# Mutating a minibinder against BolA

The target is a truncated BolA protein from Alphaproteobacteria.

Target sequence: MGLAEEIRSRLQEAFAPTRLEVRNDSARHAGHAGDDGTGESHWHVAIEAPAFADMSRLARHRAVHDALGPDIMGRIHALGLEIG

Starting binder sequence: QNYIPGTLTVILQEVEGYDGKPAYDMLIIYPDGREVVIWFKPFDDLIAKLAELREAAKQSPEVKEFVVEVKQ

The predicted pose of the binder on its target:
């Protein structure tokens, strides 16, 4: 299972989102100091879920990080979040 | 942060990373009101993204103002 599919799976399970887009942005960062050559270092997620309606921006951000967990968060260098 | 028409706003904050070392949050508020929060582990990635946003703002006629704020 690739990292994109793993991210999607964890977010689907945690939030049952009404919208979920997972995009690998790593190619845009090739050759920069943050590029570790894995091709899986920079990610963008757009997510909408009913549970987020009652959360602050900080709480939504933290909930997504918690759902992905320290194993995924420790493997990547950047995560962009668009949370609706 | 409410959006401001014609303004691209970037708010930066150092946070604790998952390995106990510093990481960085960047809140981007676009002129149309869209908001994105990007978490970066390496500082250089934060700087590279900021430079990218500044360059994109210069090339966009819809962006009248580019504002960067560092959150204490």
């Amino acid at each position: 299972m690739g990292l994109a599919e793993e991210i999607r799976s964890r977010l689907q399970e945690a939030f049952a989102p009404t919208r979920l887009e997972v995009r690998n942005d790593s190619a845009r960062h090739a050759g920069h100091a943050g590029d570790d050559g894995t091709g899986e270092s920079h990610w963008h997620v757009a997510i909408e879920a009913p549970a987020f309606a009652d959360m602050s921006r900080l709480a939504r951000h933290r909930a997504v990080h918690d759902a992905l967990g320290p194993d995924i968060m420790g493997r990547i260098h950047a995560l962009g979040l668009e949370i609706g | 942060q409410n959006y401001i028409p014609g303004t691209l706003t970037v708010i930066l904050q150092e946070v604790e990373g998952y390995d106990g070392k510093p990481a960085y949050d960047m809140l981007i508020i676009y002129p149309d009101g869209r908001e994105v929060v990007i978490w970066f582990k390496p500082f250089d990635d934060l700087i590279a993204k900021l430079a990218e946003l500044r360059e994109a703002a210069k090339q966009s006629p819809e962006v009248k103002e580019f504002v960067v704020e560092v959150k204490q």

Every complex described here is a model, and every binding outcome is predicted from those models rather than measured.

1. Binder D25, on strand 2, hydrogen-bonds to target H61, while A48, on helix 1, has no lasting contact. What does D25N/A48E do? The mutant is predicted to bind better and becomes the current lead. N25 keeps the bond to H61, E48 hydrogen-bonds to the backbone of target A33, and binder Q1 gains a backbone hydrogen bond to target R57. Shedding a charge while keeping a polar partner for H61 may help, as may the longer reach of glutamate, but the two effects cannot be separated.

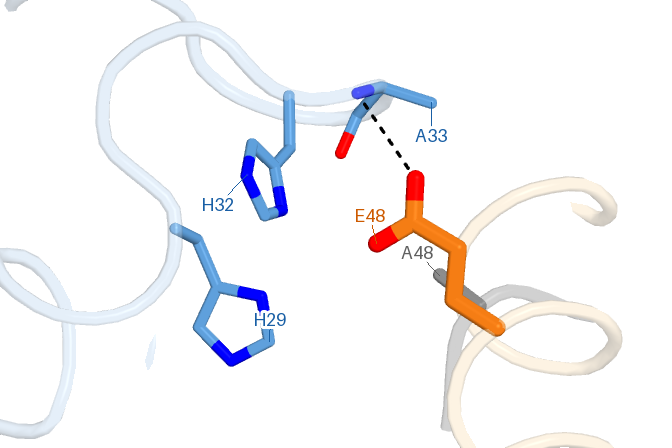
A48E is shown near target H29, H32 and A33, with the old side chain in gray, the new one in orange and target residues in blue. Dashes in these pictures mark polar contacts in a single prediction; the text follows the consensus of the predictions, so the two can differ.

2. Binder F40, on strand 3, rests against target A78, and E48 bonds to the backbone of target A33. How does F40V/E48F fare? The modelled interface deteriorates sharply, and the current lead stays. V40 still touches A78, and F48 lies against target H29 and H32, but the bond to A33 is gone, as is the one from binder Q1 to target R57. Valine may cover A78 less well, or a bulky ring may suit the histidine-rich loop poorly.

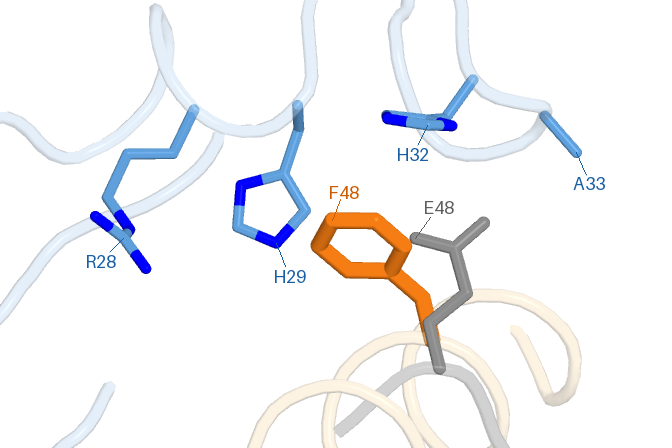
E48F is shown with target R28, H29, H32 and A33.

3. On strand 3, binder V37 touches target H61 and pairs its backbone with that of target L81. In the following loop, P42 leans on target H77. Is V37A/P42Y favored? It is favored by the calculation, and both mutations are carried forward. A37 and Y42 keep the same partners, so the contacts do not explain the gain. Tyrosine may offer H77 a broader surface, while the backbone pairing needs no large side chain.

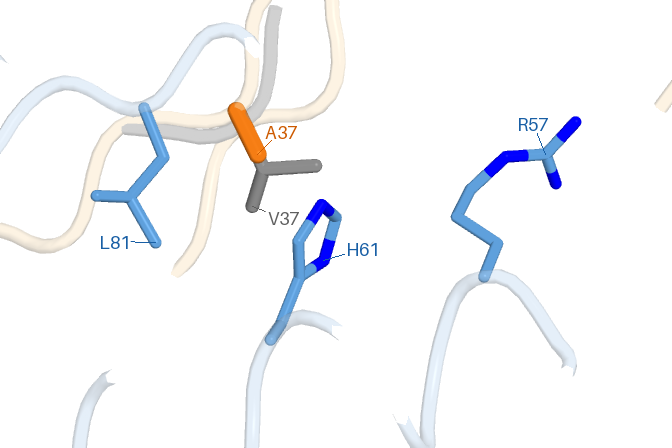
V37A is shown with target R57, H61 and L81.

4. Binder loop residue Y18 hydrogen-bonds to target H65 and lies against H65 and M73. Binder A37 meets target H61 and the L81 backbone. What follows from Y18Q/A37Y? This pair is computed to be unfavorable and is dropped. Q18 keeps M73 and bonds to the backbone of target G74 but loses H65, while Y37 has the same partners as alanine. Losing the ring and hydroxyl at H65 is a plausible cost, although extra bulk at position 37 could also contribute.

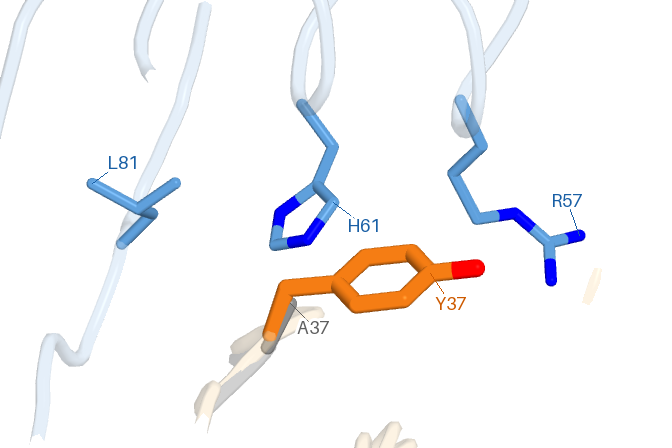
A37Y appears beside target R57, H61 and L81.

5. Q1, at the binder's N terminus, only grazes target R57, and binder E69, on strand 4, has no regular target partner. What is the effect of Q1N/E69K? Predicted binding is essentially unchanged, so the current lead is kept. N1 also just brushes R57, and K69 finds no partner. Even a charge reversal seems to matter little at a position that does not engage the target.

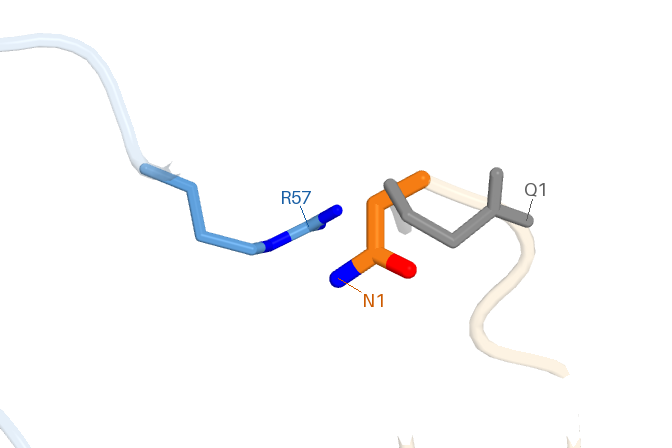
Q1N appears beside target R57.

6. On helix 1, binder D45 hydrogen-bonds to target H42, and E52 forms a salt bridge with target R28. How does D45R/E52D compare? It is predicted to bind far worse and is discarded. The model cannot place this mutant reliably, so its contacts are unknown. Arginine probably cannot replace a short hydrogen-bond acceptor beside H42, and aspartate may be too short to reach R28. Either change could unsettle the helix's hold on the target.

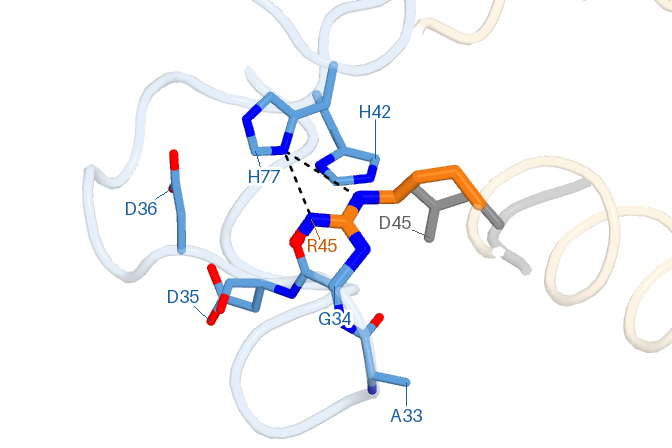
D45R is shown with target A33, G34, D35, D36, H42 and H77.

7. Binder L27, on strand 2, sits against target R57, whereas I47, on helix 1, makes no consistent contact. What happens with L27F/I47K? The modelled interface improves, and this mutant becomes the current lead. F27 touches both R57 and target H61, and K47 remains unengaged. Nearby, binder N25 lies against H61 and recovers a hydrogen bond to it that had lapsed, binder I29 meets R57, and binder A37 loses touch with H61. A ring can lie flat against arginine and histidine, which may help here, but the effect of F27 is not isolated.

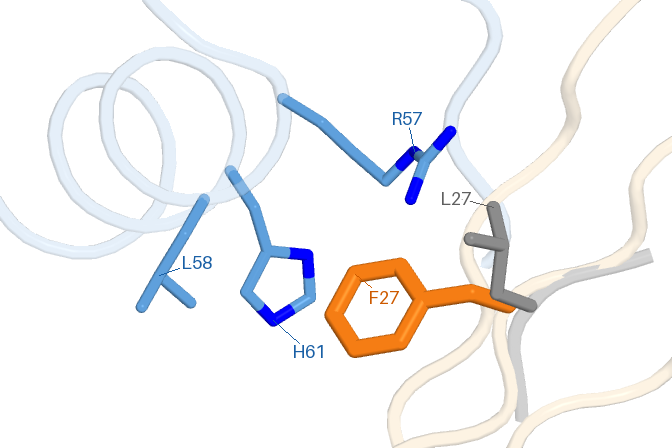
L27F is shown with target R57, L58 and H61.

8. Binder F27 now spans target R57 and H61, and A37 makes only its backbone bond to target L81. What does restoring the starting residues with F27L/A37V do? The mutant is about level by the score, and the current lead stands. L27 touches only R57, while V37 picks up H61. Binder N25, I29 and Y42 lose their packing with target H61, R57 and G34, respectively. Positions 27 and 37 may compensate for each other, with either one able to cover H61.

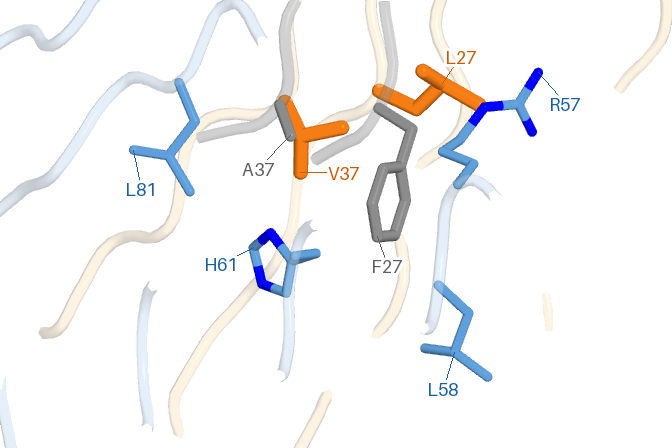
F27L and A37V appear with target R57, L58, H61 and L81.

9. Binder N25 both touches and hydrogen-bonds to target H61, and I38, on strand 3, lies over target G80. How is N25L/I38T judged? The calculation disfavors it, and neither mutation is kept. L25 touches H61 without the hydrogen bond, T38 still meets G80, and binder F27 loses contact with H61. Histidine may prefer a polar partner at position 25. Glycine also leaves room above its strand, which isoleucine probably fills better than the smaller, more polar threonine.

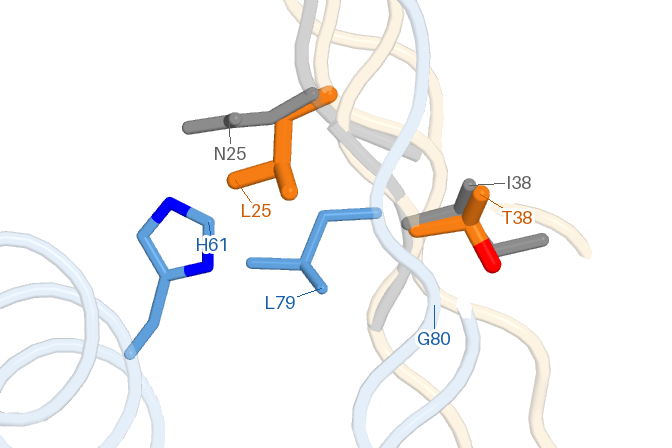
N25L and I38T are shown with target H61, L79 and G80.

10. Binder E35, on strand 3, forms a salt bridge with target R57. Binder E48 rests on target H32 and hydrogen-bonds to it and to the A33 backbone. What comes of E35K/E48R? The mutant is inferior by the score and is set aside. K35 touches R57, bringing like charges together, and R48 meets H32 without either hydrogen bond. Binder N25 also loses target H61, and binder F27 loses R57. Turning attraction into repulsion at R57 is a likely cause, though R48 may share the blame.

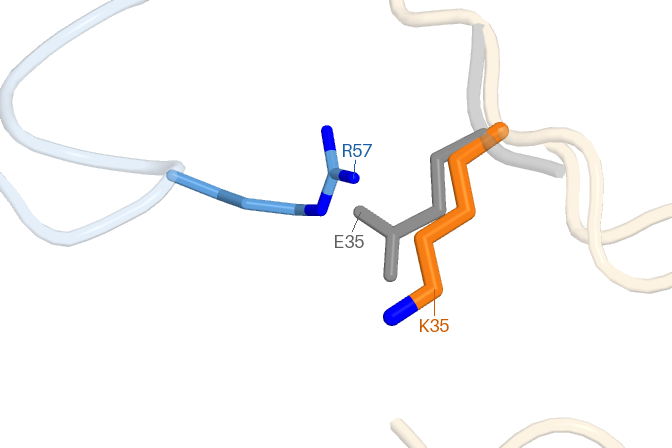
E35K is shown beside target R57.

11. On helix 1, binder D44 touches target A33, while E48 bonds to target H32 and A33. How does D44T/E48V turn out? It is computed to be roughly neutral, leaving the current lead in place. T44 scarcely reaches A33, and V48 has no stable contact. The bonds from E48 therefore seem to add little, perhaps because water satisfies this loop about as well. That hints, without proof, that D25N mattered more in mutant 1.

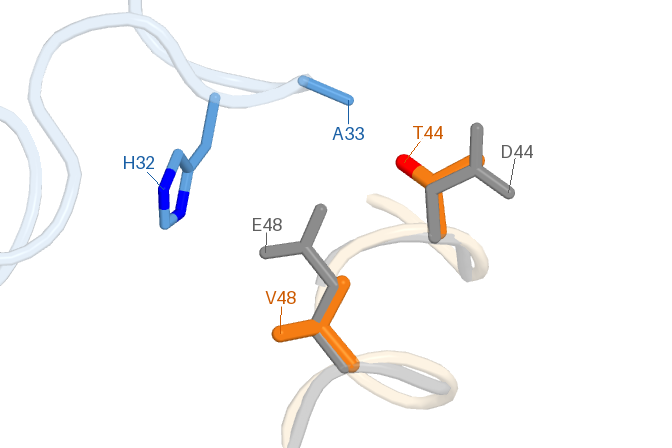
D44T and E48V appear with target H32 and A33.

12. Binder F27 covers target R57 and H61, and I38 covers target G80. What is expected of F27Q/I38S? It is predicted to bind worse and is not adopted. Q27 only skims R57, and S38 hardly reaches target L79 and G80. Binder N25 loses H61, and binder Y18 loses a contact with target P70. New contacts form from binder R34 to target E82 and from binder V36 to target H44 and G80, but these apparently cannot make up for replacing two large nonpolar side chains with polar ones.

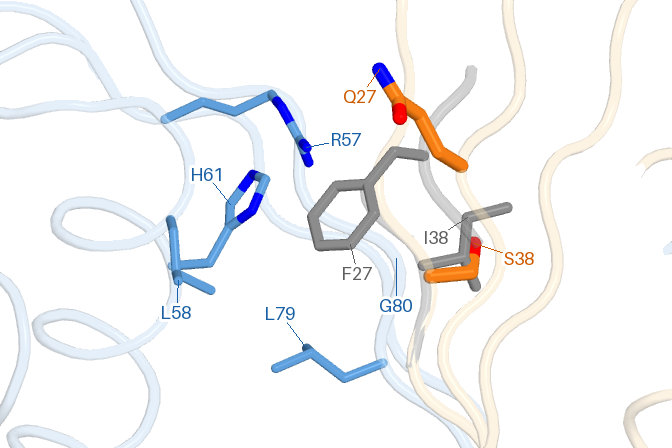
F27Q and I38S are shown with target R57, L58, H61, L79 and G80.

13. Binder I38 sits on target G80, and loop residue K41 lies along target H77, with their backbones hydrogen-bonded. What does I38V/K41F give? The calculation strongly disfavors it, so the current lead remains. Both new residues keep the old contacts, and binder R34 even gains a salt bridge with target E82, so the contacts do not account for the drop. Thinner coverage of G80 or a poor fit of the rigid ring in the loop are possibilities.

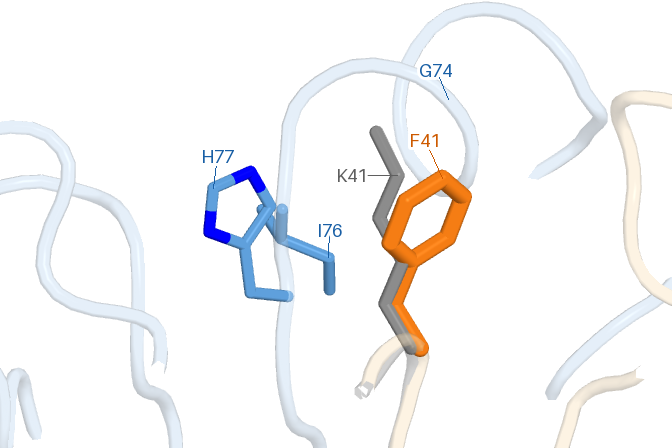
K41F is shown with target G74, I76 and H77.

14. Binder I29, on strand 2, touches target R57, and E48 bonds to target H32 and A33. Where does I29V/E48N land? The modelled interface is about as good as before, and the current lead is retained. V29 and N48 make only glancing contact with R57 and H32, respectively. The contacts given up appear dispensable, in agreement with the earlier valine at position 48.

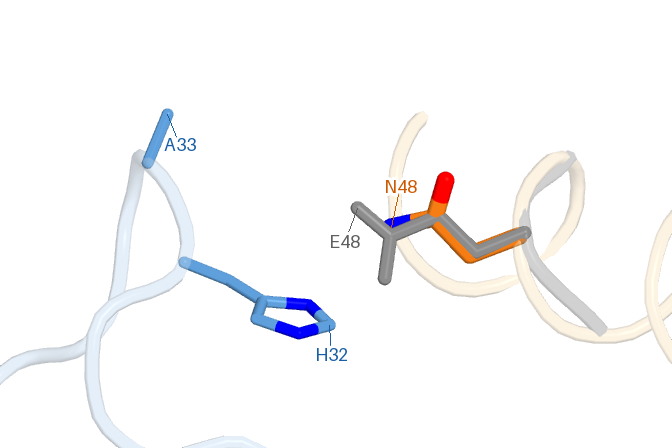
E48N appears with target H32 and A33.

15. Binder Y18 hydrogen-bonds to target H65 and nestles against P70 and M73, while binder E35 pairs with target R57. How does Y18W/E35T perform? It is computed to be highly unfavorable and is rejected. W18 touches target H65, D66, P70 and M73 but lacks the hydrogen bond, and T35 merely grazes target R57 and E82. Binder N25 and I29 also lose their packing with target H61 and R57, respectively. A wider aromatic contact seemingly cannot repay the loss of a hydrogen bond and a salt bridge, though each mutation's share is unknown.

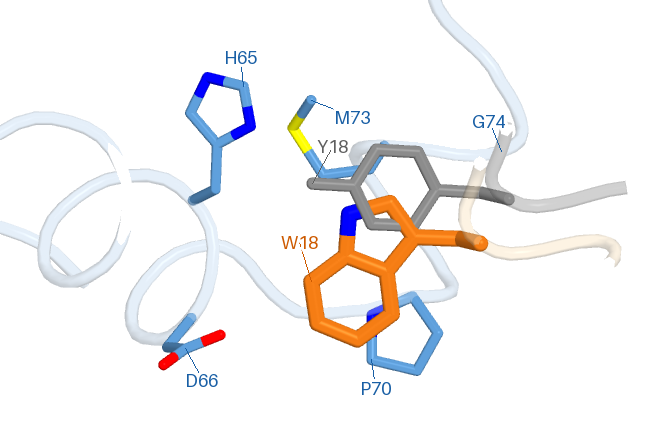
Y18W is shown with target H65, D66, P70, M73 and G74.

16. Binder I29 contacts target R57, and K41 both touches target H77 and pairs with its backbone. What results from I29W/K41S? The modelled interface deteriorates, and the mutations are not kept. W29 still meets R57, and S41 keeps the H77 contacts and adds a hydrogen bond to its backbone. Binder N25 loses its packing with target H61, but otherwise the contacts explain little. Tryptophan may disturb its neighbors, or lysine's length and charge may matter, since both mutants that replace K41 are disfavored.

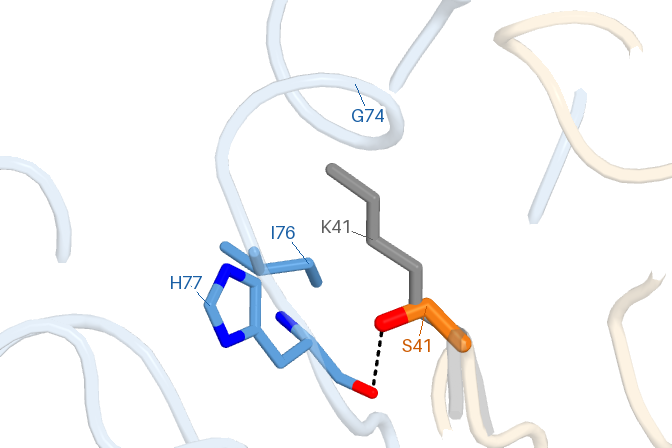
K41S is shown with target G74, I76 and H77.

The best design overall is mutant 7, which carries D25N/L27F/V37A/P42Y/I47K/A48E. It is predicted to bind far better than the starting binder, and its interface is modelled with confidence.

Final binder sequence: QNYIPGTLTVILQEVEGYDGKPAYNMFIIYPDGREVAIWFKYFDDLKEKLAELREAAKQSPEVKEFVVEVKQ

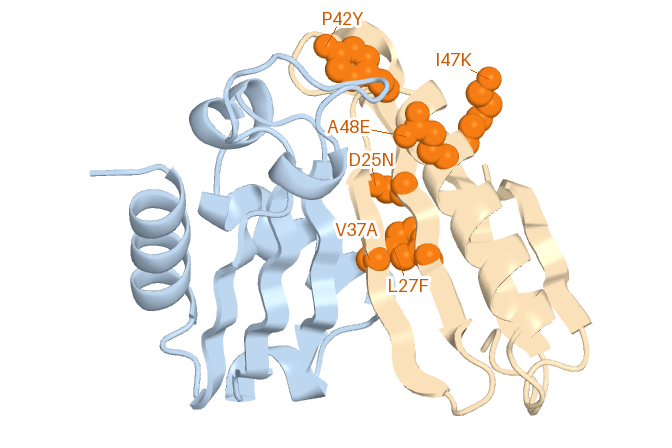
The whole final complex is shown with the target in pale blue, the binder in pale orange and the side chains that differ from the start as orange spheres.

Against this target, the predictions favor a binder that pairs a strand with the target's, joining the backbones of binder residues 37, 39 and 41 to target L81, L79 and H77. Large nonpolar side chains line this strand: I38 over target G80, F40 on target A78, and W39, which is never varied, against target H65, M73 and I76 through A78. Around target R57 and H61, the favored binder has an acid at 35, a neutral hydrogen-bonding residue at 25, and nonpolar cover from either F27 with A37 or L27 with V37. It also has Y18 bonded to target H65, K41 and Y42 beside target H77, and acids at 45 and 52, the former bonded to target H42.

The predictions disfavor mutants that shrink 38 or 40, make 27 polar, put a large aromatic residue at 29, 37 or 48, replace K41, or give up the polar interactions of 18, 25, 35 or 45. Positions 1, 44 and 69 tolerate the substitutions tried, and 29 and 48 accept somewhat smaller side chains. Because every mutant changes two residues, these preferences for single positions remain inferences.